# Shaping a minibinder against an enoyl-CoA hydratase/isomerase family protein

Target sequence: MSDLELVISDGIARLIINRPSRKNALSSEMWAEIPRLLKEASGVRALAVQSATAGVFSAGADINEYRENAGNSEWGFESQARIGRAFSALRAFEAPTFALVDGPCFGGGAGIASACDFRIATESATFAITPTKLGMLYPYEEMVHLVDLVGVTVAKRILYSGATFTASWALRVGFVDDVVADADLYKSFDARIADLAVVSAAAVRNTKKMFARITSGVRVEDEIARLAIVEALESADHLEGLNAFLERRQAKFSD

Starting binder sequence: GDNEEDAEEIAAELEQYIPQAVSDIVEMERDSLDGDDDDDDVEAALASAAEIYERQALDYIADIVEVKISGDDEDELDSLLLQFMIIYV

This is the structural model for those sequences.
């Protein structure tokens, strides 16, 4: 069994972390695989990141690997670059992404969860972002995204101490989007997939592209945004959506 | 054997950190809750958070103990100990 596995079924991709002997800590090689695996998931309607093992999400980067390579700054720099590219690939994924967090979610694991569009957590999930406990800075881009997610004051509270926080606190401050009973995690995800099944996947992907532009600073409609609307108006999915509505039936979108 | 005795010593040492770690997470949970400090719902939420976190820490220690007793994988033991210290200490 691979330590990191991609499973595609019924148009849904699941990126499965499977390194239970290390509490799903990701090795430098595992971080490097994430962008490649995500390219293999092209065309899916949604992607989930989850653990193969109940009761743990991920301890983040493999700290023992960093200790074993202490003094090798080139290895350390490359390992950090792999992590950054993995987060970037998750944020750039064309379809909606969900982190399914059913236990401890620490360091780079919280980074994976933050890089997804949504986080569904169980009541027993716990979180921490701990670079300051190691005398390190959280990568700058991840600090930006954390601020965007929870605001600057909460981001300071999380990062200054590296303290562990609960799913309840995470929900209240906006770090996670849903908190459910432990037994209901995958049922909750299935409900989100059912909601996506009744909309145009192409329209959702295009909407996500527009949000990426907005968050990168494009706040005024430009030619790219205008052309996206024109292309949508001319699309087969738009015609099908109109026809299904008028005929009082569920639309059958292409993808 | 020696591994079992060492594992018991490790467990006892790591367990000393749990009360403070639980206190810290309860304090953070309290800051997130709307309601008076005397609200029964607030106190129930805090007790639930404390129980969950304590159980997770004890389960983590149990995993460390199991790996130490087996003696099979020094890298696994090192990884778990380092992660525990980062999370709970």
């Amino acid at each position: 069994m691979s330590d990191l596995e991609l499973v595609i079924s019924d148009g849904i991709a699941r990126l499965i972390i499977n390194r239970p002997s290390r509490k799903n800590a990701l090795s430098s090689e595992m971080w490097a695989e994430i962008p490649r695996l995500l390219k293999e998931a092209s065309g899916v309607r949604a992607l989930a990141v989850q653990s193969a093992t109940a009761g743990v999400f991920s301890a983040g980067a493999d700290i023992n690997e960093y200790r074993e390579n202490a003094g090798n700054s080139e290895w350390g720099f490359e390992s950090q670059a792999r992590i950054g590219r993995a987060f970037s690939a998750l944020r750039a994924f064309e379809a909606p992404t969900f982190a399914l967090v059913d236990g401890p979610c620490f360091g780079g694991g919280a980074g994976i969860a933050s890089a997804c569009d949504f986080r569904i957590a169980t009541e027993s999930a716990t979180f921490a972002i701990t670079p300051t406990k190691l005398g390190m800075l959280y990568p700058y881009e991840e600090m930006v995204h954390l601020v965007d997610l929870v605001g600057v004051t909460v981001a300071k509270r999380i990062l200054y101490s590296g303290a562990t926080f609960t799913a309840s606190w995470a929900l209240r401050v906006g770090f996670v989007d849903d908190v459910v009973a432990d037994a209901d995690l995958y049922k909750s995800f299935d409900a989100r997939i059912a909601d996506l099944a009744v909309v145009s996947a192409a329209a959702v992907r295009n909407t996500k592209k527009m949000f990426a532009r907005i968050t990168s600073g494009v706040r005024v409609e430009d030619e790219i945004a205008r052309l996206a609307i024109v292309e949508a108006l001319e699309s087969a999915d738009h015609l099908e959506g109109l026809n299904a509505f008028l005929e009082r039936r569920q639309a059958k979108f292409s993808d | 054997g020696d591994n079992e005795e060492d594992a018991e010593e490790i467990a006892a040492e790591l367990e000393q950190y749990i009360p403070q770690a639980v206190s810290d997470i309860v304090e953070m949970e309290r800051d997130s809750l709307d309601g008076d400090d005397d609200d029964d719902d607030v106190e129930a939420a805090l007790a639930s958070a404390a129980e969950i976190y304590e159980r997770q820490a004890l389960d983590y220690i149990a995993d460390i103990v199991e790996v130490k007793i087996s003696g099979d994988d020094e890298d696994e033991l090192d990884s778990l100990l380092l992660q525990f210290m980062i999370i709970y200490v």

The target is an enoyl-CoA hydratase/isomerase family protein from Actinomycetota, possibly a single domain of it, and the binder is a helical protein of 89 residues. Binder helix 1 lies against target residues 164 to 169, flanked by target Arg157 and Arg172. Helix 2 runs past target Ser124 and Thr126 toward target Lys23. Helix 3 meets basic target residues, Arg22 and Arg67, and nonpolar ones, Ile63, Phe106 and Leu134.

Every structure and effect here is predicted, and none rests on a binding measurement. Each candidate is compared with its parent, the best design up to that point. Residues belong to the binder unless marked as the target's.

## The end of helix 1 and the charged edges

What does p.Ser32Leu/p.Ile52His/p.Asp75Leu do to the starting design? It gives a poorer predicted binder and is dropped. In the parent, Ser32 on helix 1 rests against target Trp169 and Arg172, Ile52 on helix 2 touches target Ser124, and Asp75 on helix 3 sits near the like charge of target Glu68. Removing that repulsion might seem helpful, but the candidate cannot be placed reliably on the target, so its contacts cannot explain the loss.

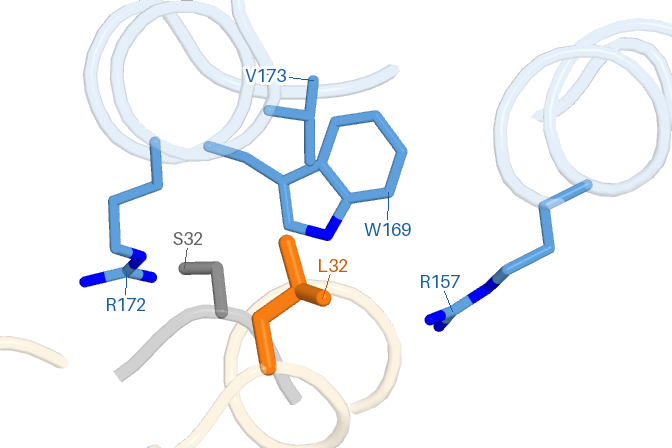
The p.Ser32Leu swap, with the old side chain in gray, the new one in orange, and target Arg157, Trp169, Arg172 and Val173 in blue. These views use one predicted model apiece and draw its polar contacts as dashes; a bond that most other predictions lack is treated as absent in the text.

How does p.Asp34Gly/p.Asp78Glu/p.Ile87Val fare? Predicted binding is about the same, and the parent stays. Loop position 34 has no lasting target contact either way. On helix 3, Glu78 preserves the salt bridge to target Arg67 and Val87 still meets target Phe106, although Ser32 loses its packing against target Arg172. Both helix 3 swaps conserve their chemistry, which probably explains the tolerance.

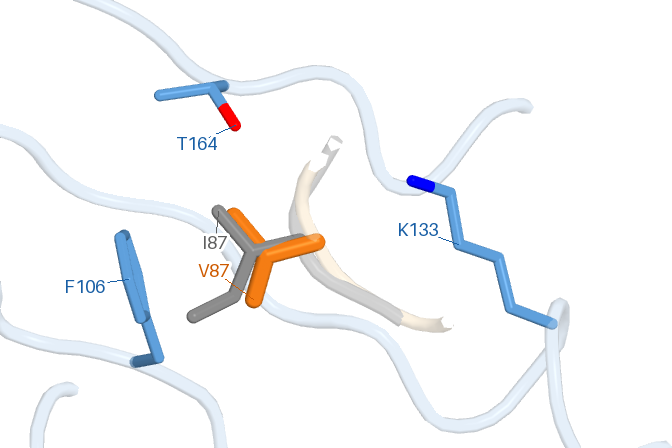
The p.Ile87Val swap beside target Phe106, Lys133 and Thr164.

Does p.Leu33Met, in the loop after helix 1, make a difference? The candidate is a comparable predicted binder and is not kept. Both nonpolar side chains only graze target Arg172. Met28 stops packing against target Arg157, at no evident cost.

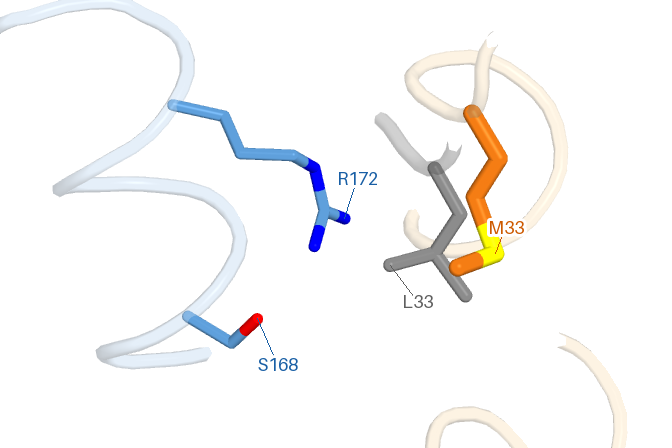
The p.Leu33Met swap near target Ser168 and Arg172.

What follows from p.Val67Ala on helix 2? This is a far better predicted binder, and it becomes the parent. Neither valine nor alanine holds a steady contact with the target. Elsewhere, Asp75 gains packing and a salt bridge with target Arg22, plus a hydrogen bond to target Asn64, while Met28 loses its packing against target Arg157. The benefit therefore seems indirect: alanine is small and favors helices, so it may let the binder settle differently against the site.

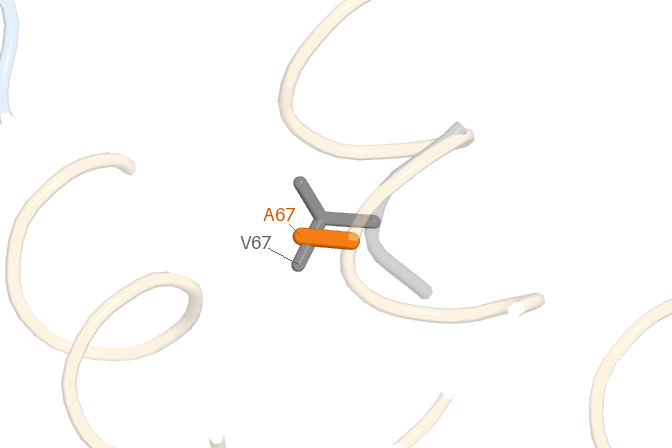
The p.Val67Ala swap, with no target residue near enough to be drawn.

With Ala67 in place, what comes of p.Ile25Ala/p.Ser32Asp/p.Asp63Ala? The result is a poorer predicted binder, so the parent stands. Ile25 on helix 1 covers target Thr164, Phe165 and Thr166, whereas alanine only brushes the first of these. On helix 2, Ala63 gives up the salt bridge to target Lys23. Asp32 exchanges a hydrogen bond to target Arg172 for a salt bridge to target Arg157, and the contacts of Met28 and Glu29 rearrange. Lost packing may outweigh the new charge pair, though the swaps cannot be judged separately.

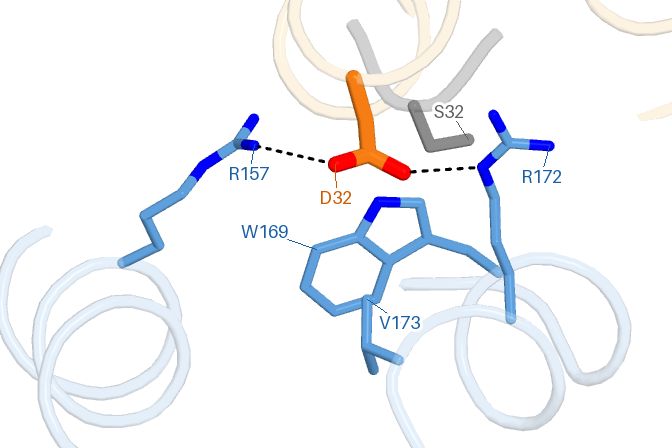
The p.Ser32Asp swap among target Arg157, Trp169, Arg172 and Val173.

## The loop around target Arg22

Where does p.Leu33Phe/p.Tyr53Gln/p.Glu76Gln lead? It yields a better predicted binder, and all three swaps join Ala67 in the new parent. Phe33 lies against target Arg172, as Leu33 does in the outgoing parent. On helix 2, Gln53 keeps tyrosine's packing against target Thr164 but loses its hydrogen bond. On helix 3, Glu76 simply touches target Ser21, while Gln76 also hydrogen-bonds to that residue's backbone and contacts target Arg22. An amide can donate a hydrogen bond where a carboxylate cannot, a plausible advantage, but the credit belongs to the set.

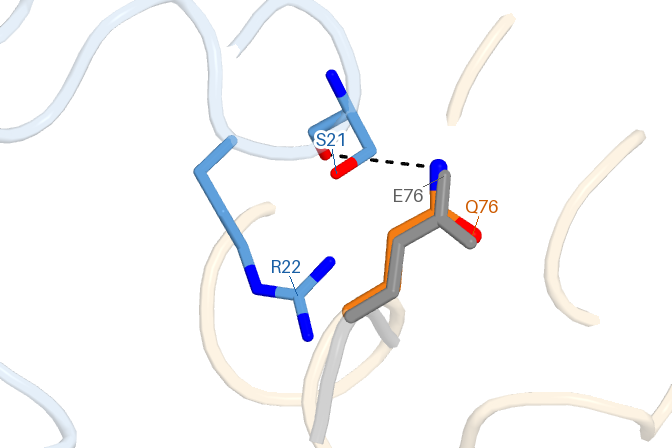
The p.Glu76Gln swap next to target Ser21 and Arg22.

What about p.Glu29Gln/p.Ala49Leu/p.Gln83Phe? This candidate is a far poorer predicted binder and is discarded. In the parent, Glu29 on helix 1 hydrogen-bonds to target Thr166 and Ser168, and Ala49 on helix 2 just reaches target Thr166. Gln83 on helix 3 bonds to the backbone of target Arg22 and touches target Ala59. No dependable arrangement emerges for the new complex. Added bulk and the loss of the amide at position 83 are possible causes.

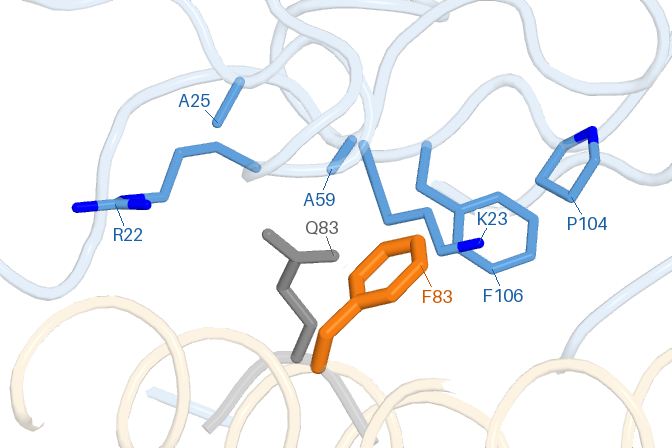
The p.Gln83Phe swap with target Arg22, Lys23, Ala25, Ala59, Pro104 and Phe106.

## Helix 1 and the surface around target Trp169

How does p.Ile25Val/p.Met28Arg/p.Gln76Met compare? It is a poorer predicted binder than the parent, which stays. Val25 retains target Thr164 but no longer reaches target Phe165 or Thr166. In this parent, Met28 packs against target Arg157, Phe165 and Trp169. Arginine keeps only the last of those packing partners, while adding hydrogen bonds to target Ser161 and the backbone of target Arg157. Met76 loses the bond to target Ser21, and Asp31 its packing against target Arg157. The new polar contacts apparently fail to repay these losses.

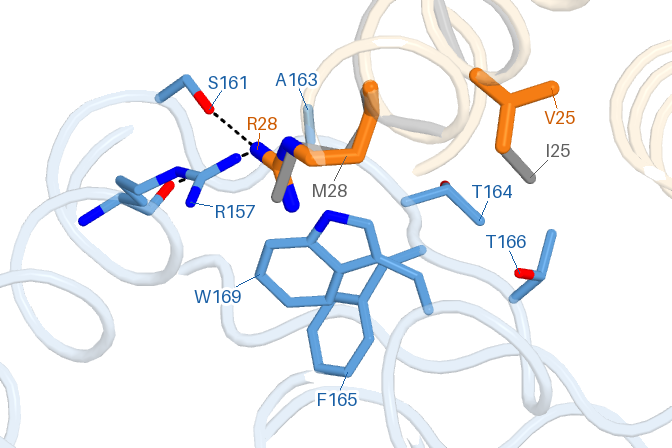
The p.Ile25Val/p.Met28Arg swaps facing target residues including Arg157, Ser161, Thr164, Phe165 and Trp169.

What happens with p.Met28Phe/p.Gln76Thr/p.Gln83Trp? A far poorer predicted binder results, and it is set aside. Phe28 keeps methionine's packing partners and adds target Ala163. Thr76 leaves target Ser21 and bonds to target Arg22. Trp83 spreads over target Arg22, Ala25, Ala59 and Ile63 but forfeits glutamine's bond to the target backbone. Asp75 also loses its salt bridge and hydrogen bond, and Leu82 parts from target Asn64. The larger rings touch more residues, yet the combination may unsettle helix 3.

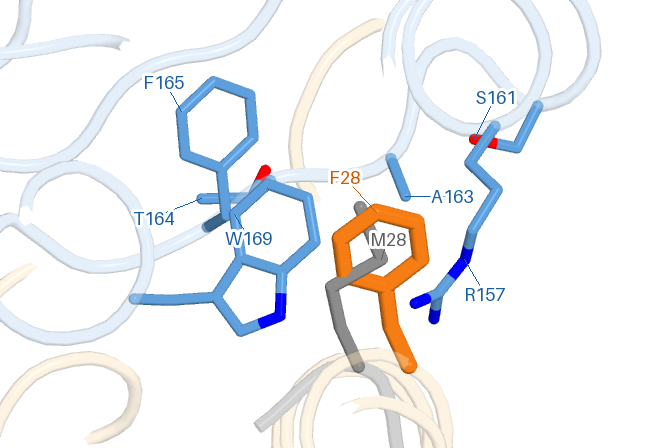
The p.Met28Phe swap with target residues including Arg157, Ala163, Phe165 and Trp169.

What is the effect of p.Ser32Gly alone? The candidate is neither a better nor a poorer predicted binder, and serine stays. Ser32 packs against target Trp169 and Arg172 and hydrogen-bonds to the latter, while glycine hardly reaches either. A new backbone hydrogen bond between Glu29 and target Arg172 may compensate.

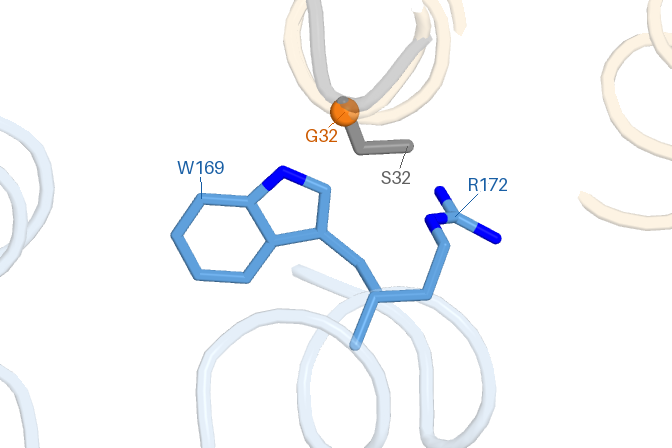
The p.Ser32Gly swap beside target Trp169 and Arg172.

How does the design respond to p.Glu29Asp/p.Ile52Leu/p.Leu82Tyr? It becomes a poorer predicted binder, so none of these swaps is kept. The shorter Asp29 bonds to target Thr166 but misses target Ser168. Leu52 shifts from target Ser124 to target Glu123, and Tyr82 on helix 3 trades target Asn64 for target Leu134. Backbone hydrogen bonds appear elsewhere, but Met28 loses its own to target Trp169, and Ile25 slips off target Phe165 and Thr166. A less snug helix 1 is one reasonable reading.

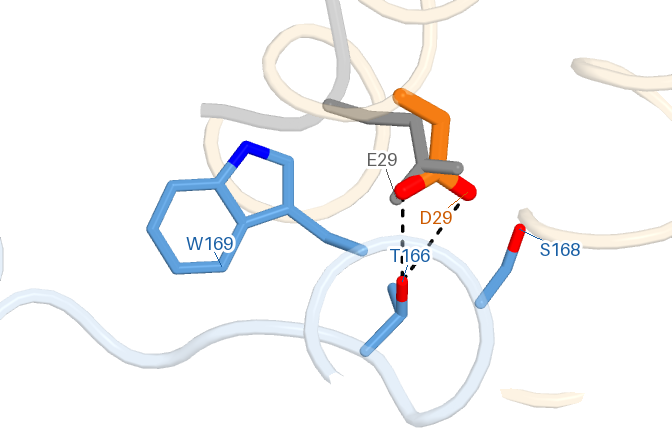
The p.Glu29Asp swap near target Thr166, Ser168 and Trp169.

## Along helix 3

What does p.Met28Leu/p.Asp73Gln/p.Ile86Tyr bring? It makes a poorer predicted binder, leaving the parent in place. Leu28 lacks methionine's contact with target Arg157. Neutral Gln73, in the loop before helix 3, loses the salt bridge to target Arg22, and Asp75 loses its bonds to target Arg22 and Asn64. Tyr86 still packs against target Ile63, Thr130 and Leu134, but hydrogen-bonds to target Thr130 instead of target Lys133. Weaker charge pairing may contribute, although no swap is isolated.

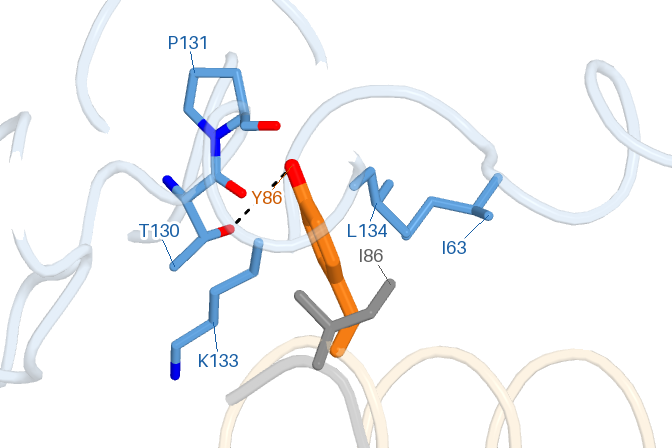
The p.Ile86Tyr swap among target Ile63, Thr130, Pro131, Lys133 and Leu134.

And p.Ile86Val by itself? As a predicted binder it is about level with the parent, which is retained. Valine preserves isoleucine's packing partners and the backbone hydrogen bond to target Lys133, and it packs against that lysine too. A smaller branched, nonpolar side chain seems sufficient here.

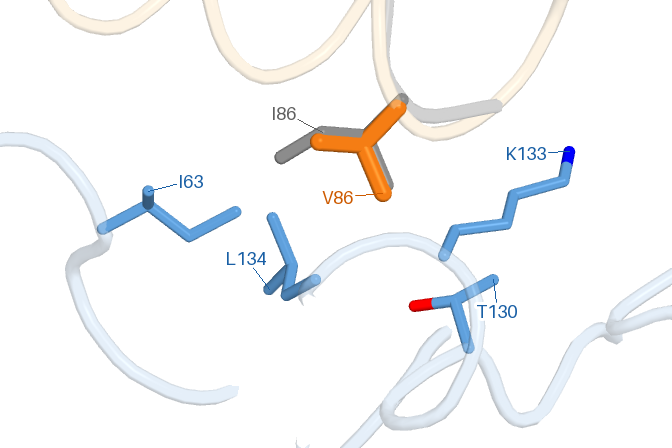
The p.Ile86Val swap with target Ile63, Thr130, Lys133 and Leu134.

Does p.Ser32Gly/p.Asp63Ser/p.Ile87Val shift the balance? It gives a similar predicted binder and is not carried forward. Gly32 again sheds most of serine's contact as Glu29 picks up target Arg172. Ser63 replaces the salt bridge to target Lys23 with a hydrogen bond, and Val87 holds on to target Phe106 and Lys133. Tyr60 gains target Phe106 and Leu80 gains target Arg22, perhaps offsetting the loss of Asp75's bonds to target Arg22 and Asn64. Those bonds thus appear dispensable here, a caution against crediting them for the whole effect of Ala67.

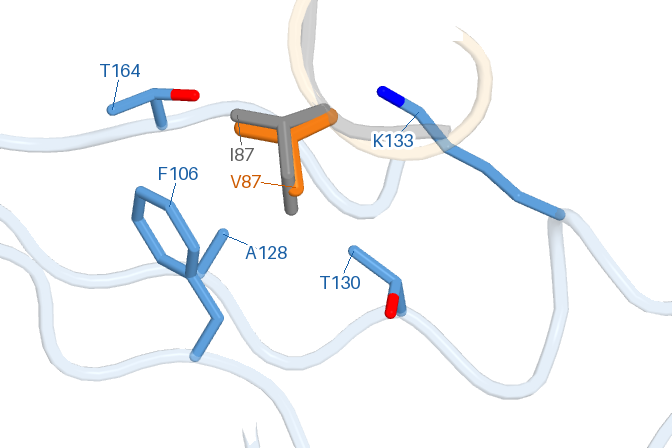
The p.Ile87Val swap beside target Phe106, Ala128, Thr130, Lys133 and Thr164.

What does p.Asp78Glu do on its own? Predicted binding is essentially unchanged, and aspartate stays. Either acid forms the salt bridge with target Arg67, whose long, flexible side chain can probably accommodate the extra methylene.

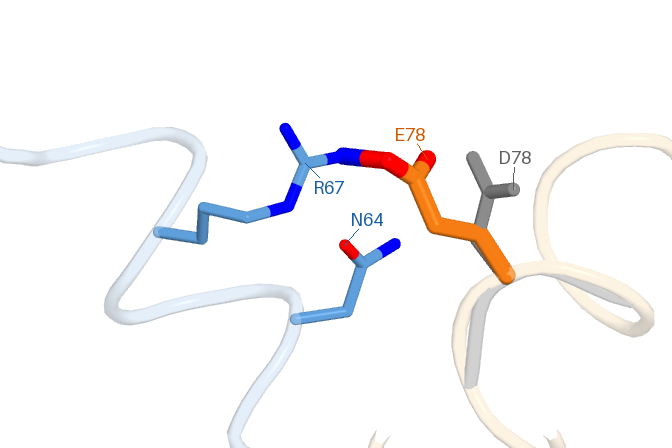
The p.Asp78Glu swap near target Asn64 and Arg67.

## The whole interface

The best design carries p.Leu33Phe/p.Tyr53Gln/p.Val67Ala/p.Glu76Gln. It is a far better predicted binder than the starting design, and its interface is modelled with confidence.

Final sequence: GDNEEDAEEIAAELEQYIPQAVSDIVEMERDSFDGDDDDDDVEAALASAAEIQERQALDYIADIVEAKISGDDEDQLDSLLLQFMIIYV

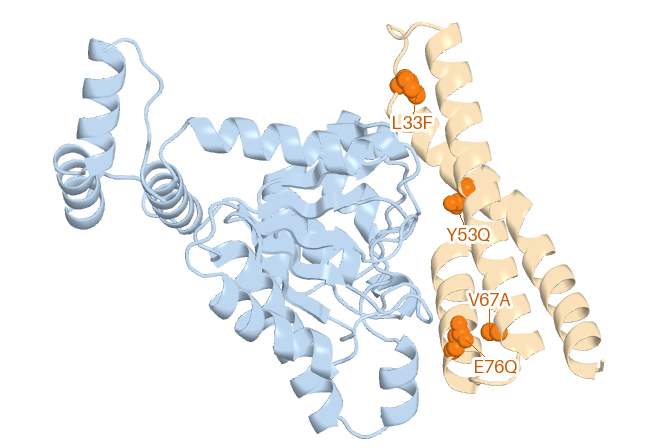
The final complex, with the target in pale blue, the binder in pale orange and the side chains that differ from the start as orange spheres.

On helix 1, the predictions favor nonpolar Ile25 and Met28 over the surface around target Phe165, with Glu29 long enough to reach both target Thr166 and Ser168, and Asp31 paired with target Arg157. Position 32 accepts serine or glycine. On helix 2 they favor small Ala67, the only swap to bring a gain by itself, despite its lack of steady target contact. Aspartate or serine at position 63 can engage target Lys23.

Around helix 3, the predictions favor acids at 73, 75 and 78 facing target arginines, and glutamines at 76 and 83 bonding to the backbone of target Ser21 and Arg22. The support for Gln76 is shared with Phe33 and Gln53. Isoleucine or valine suits the nonpolar contacts at 86 and 87.

They argue against shortening Ile25 or replacing Met28 or Glu29, and most strongly against aromatic rings at 83. Each of these warnings comes from combined swaps, so blame for any one position remains an inference.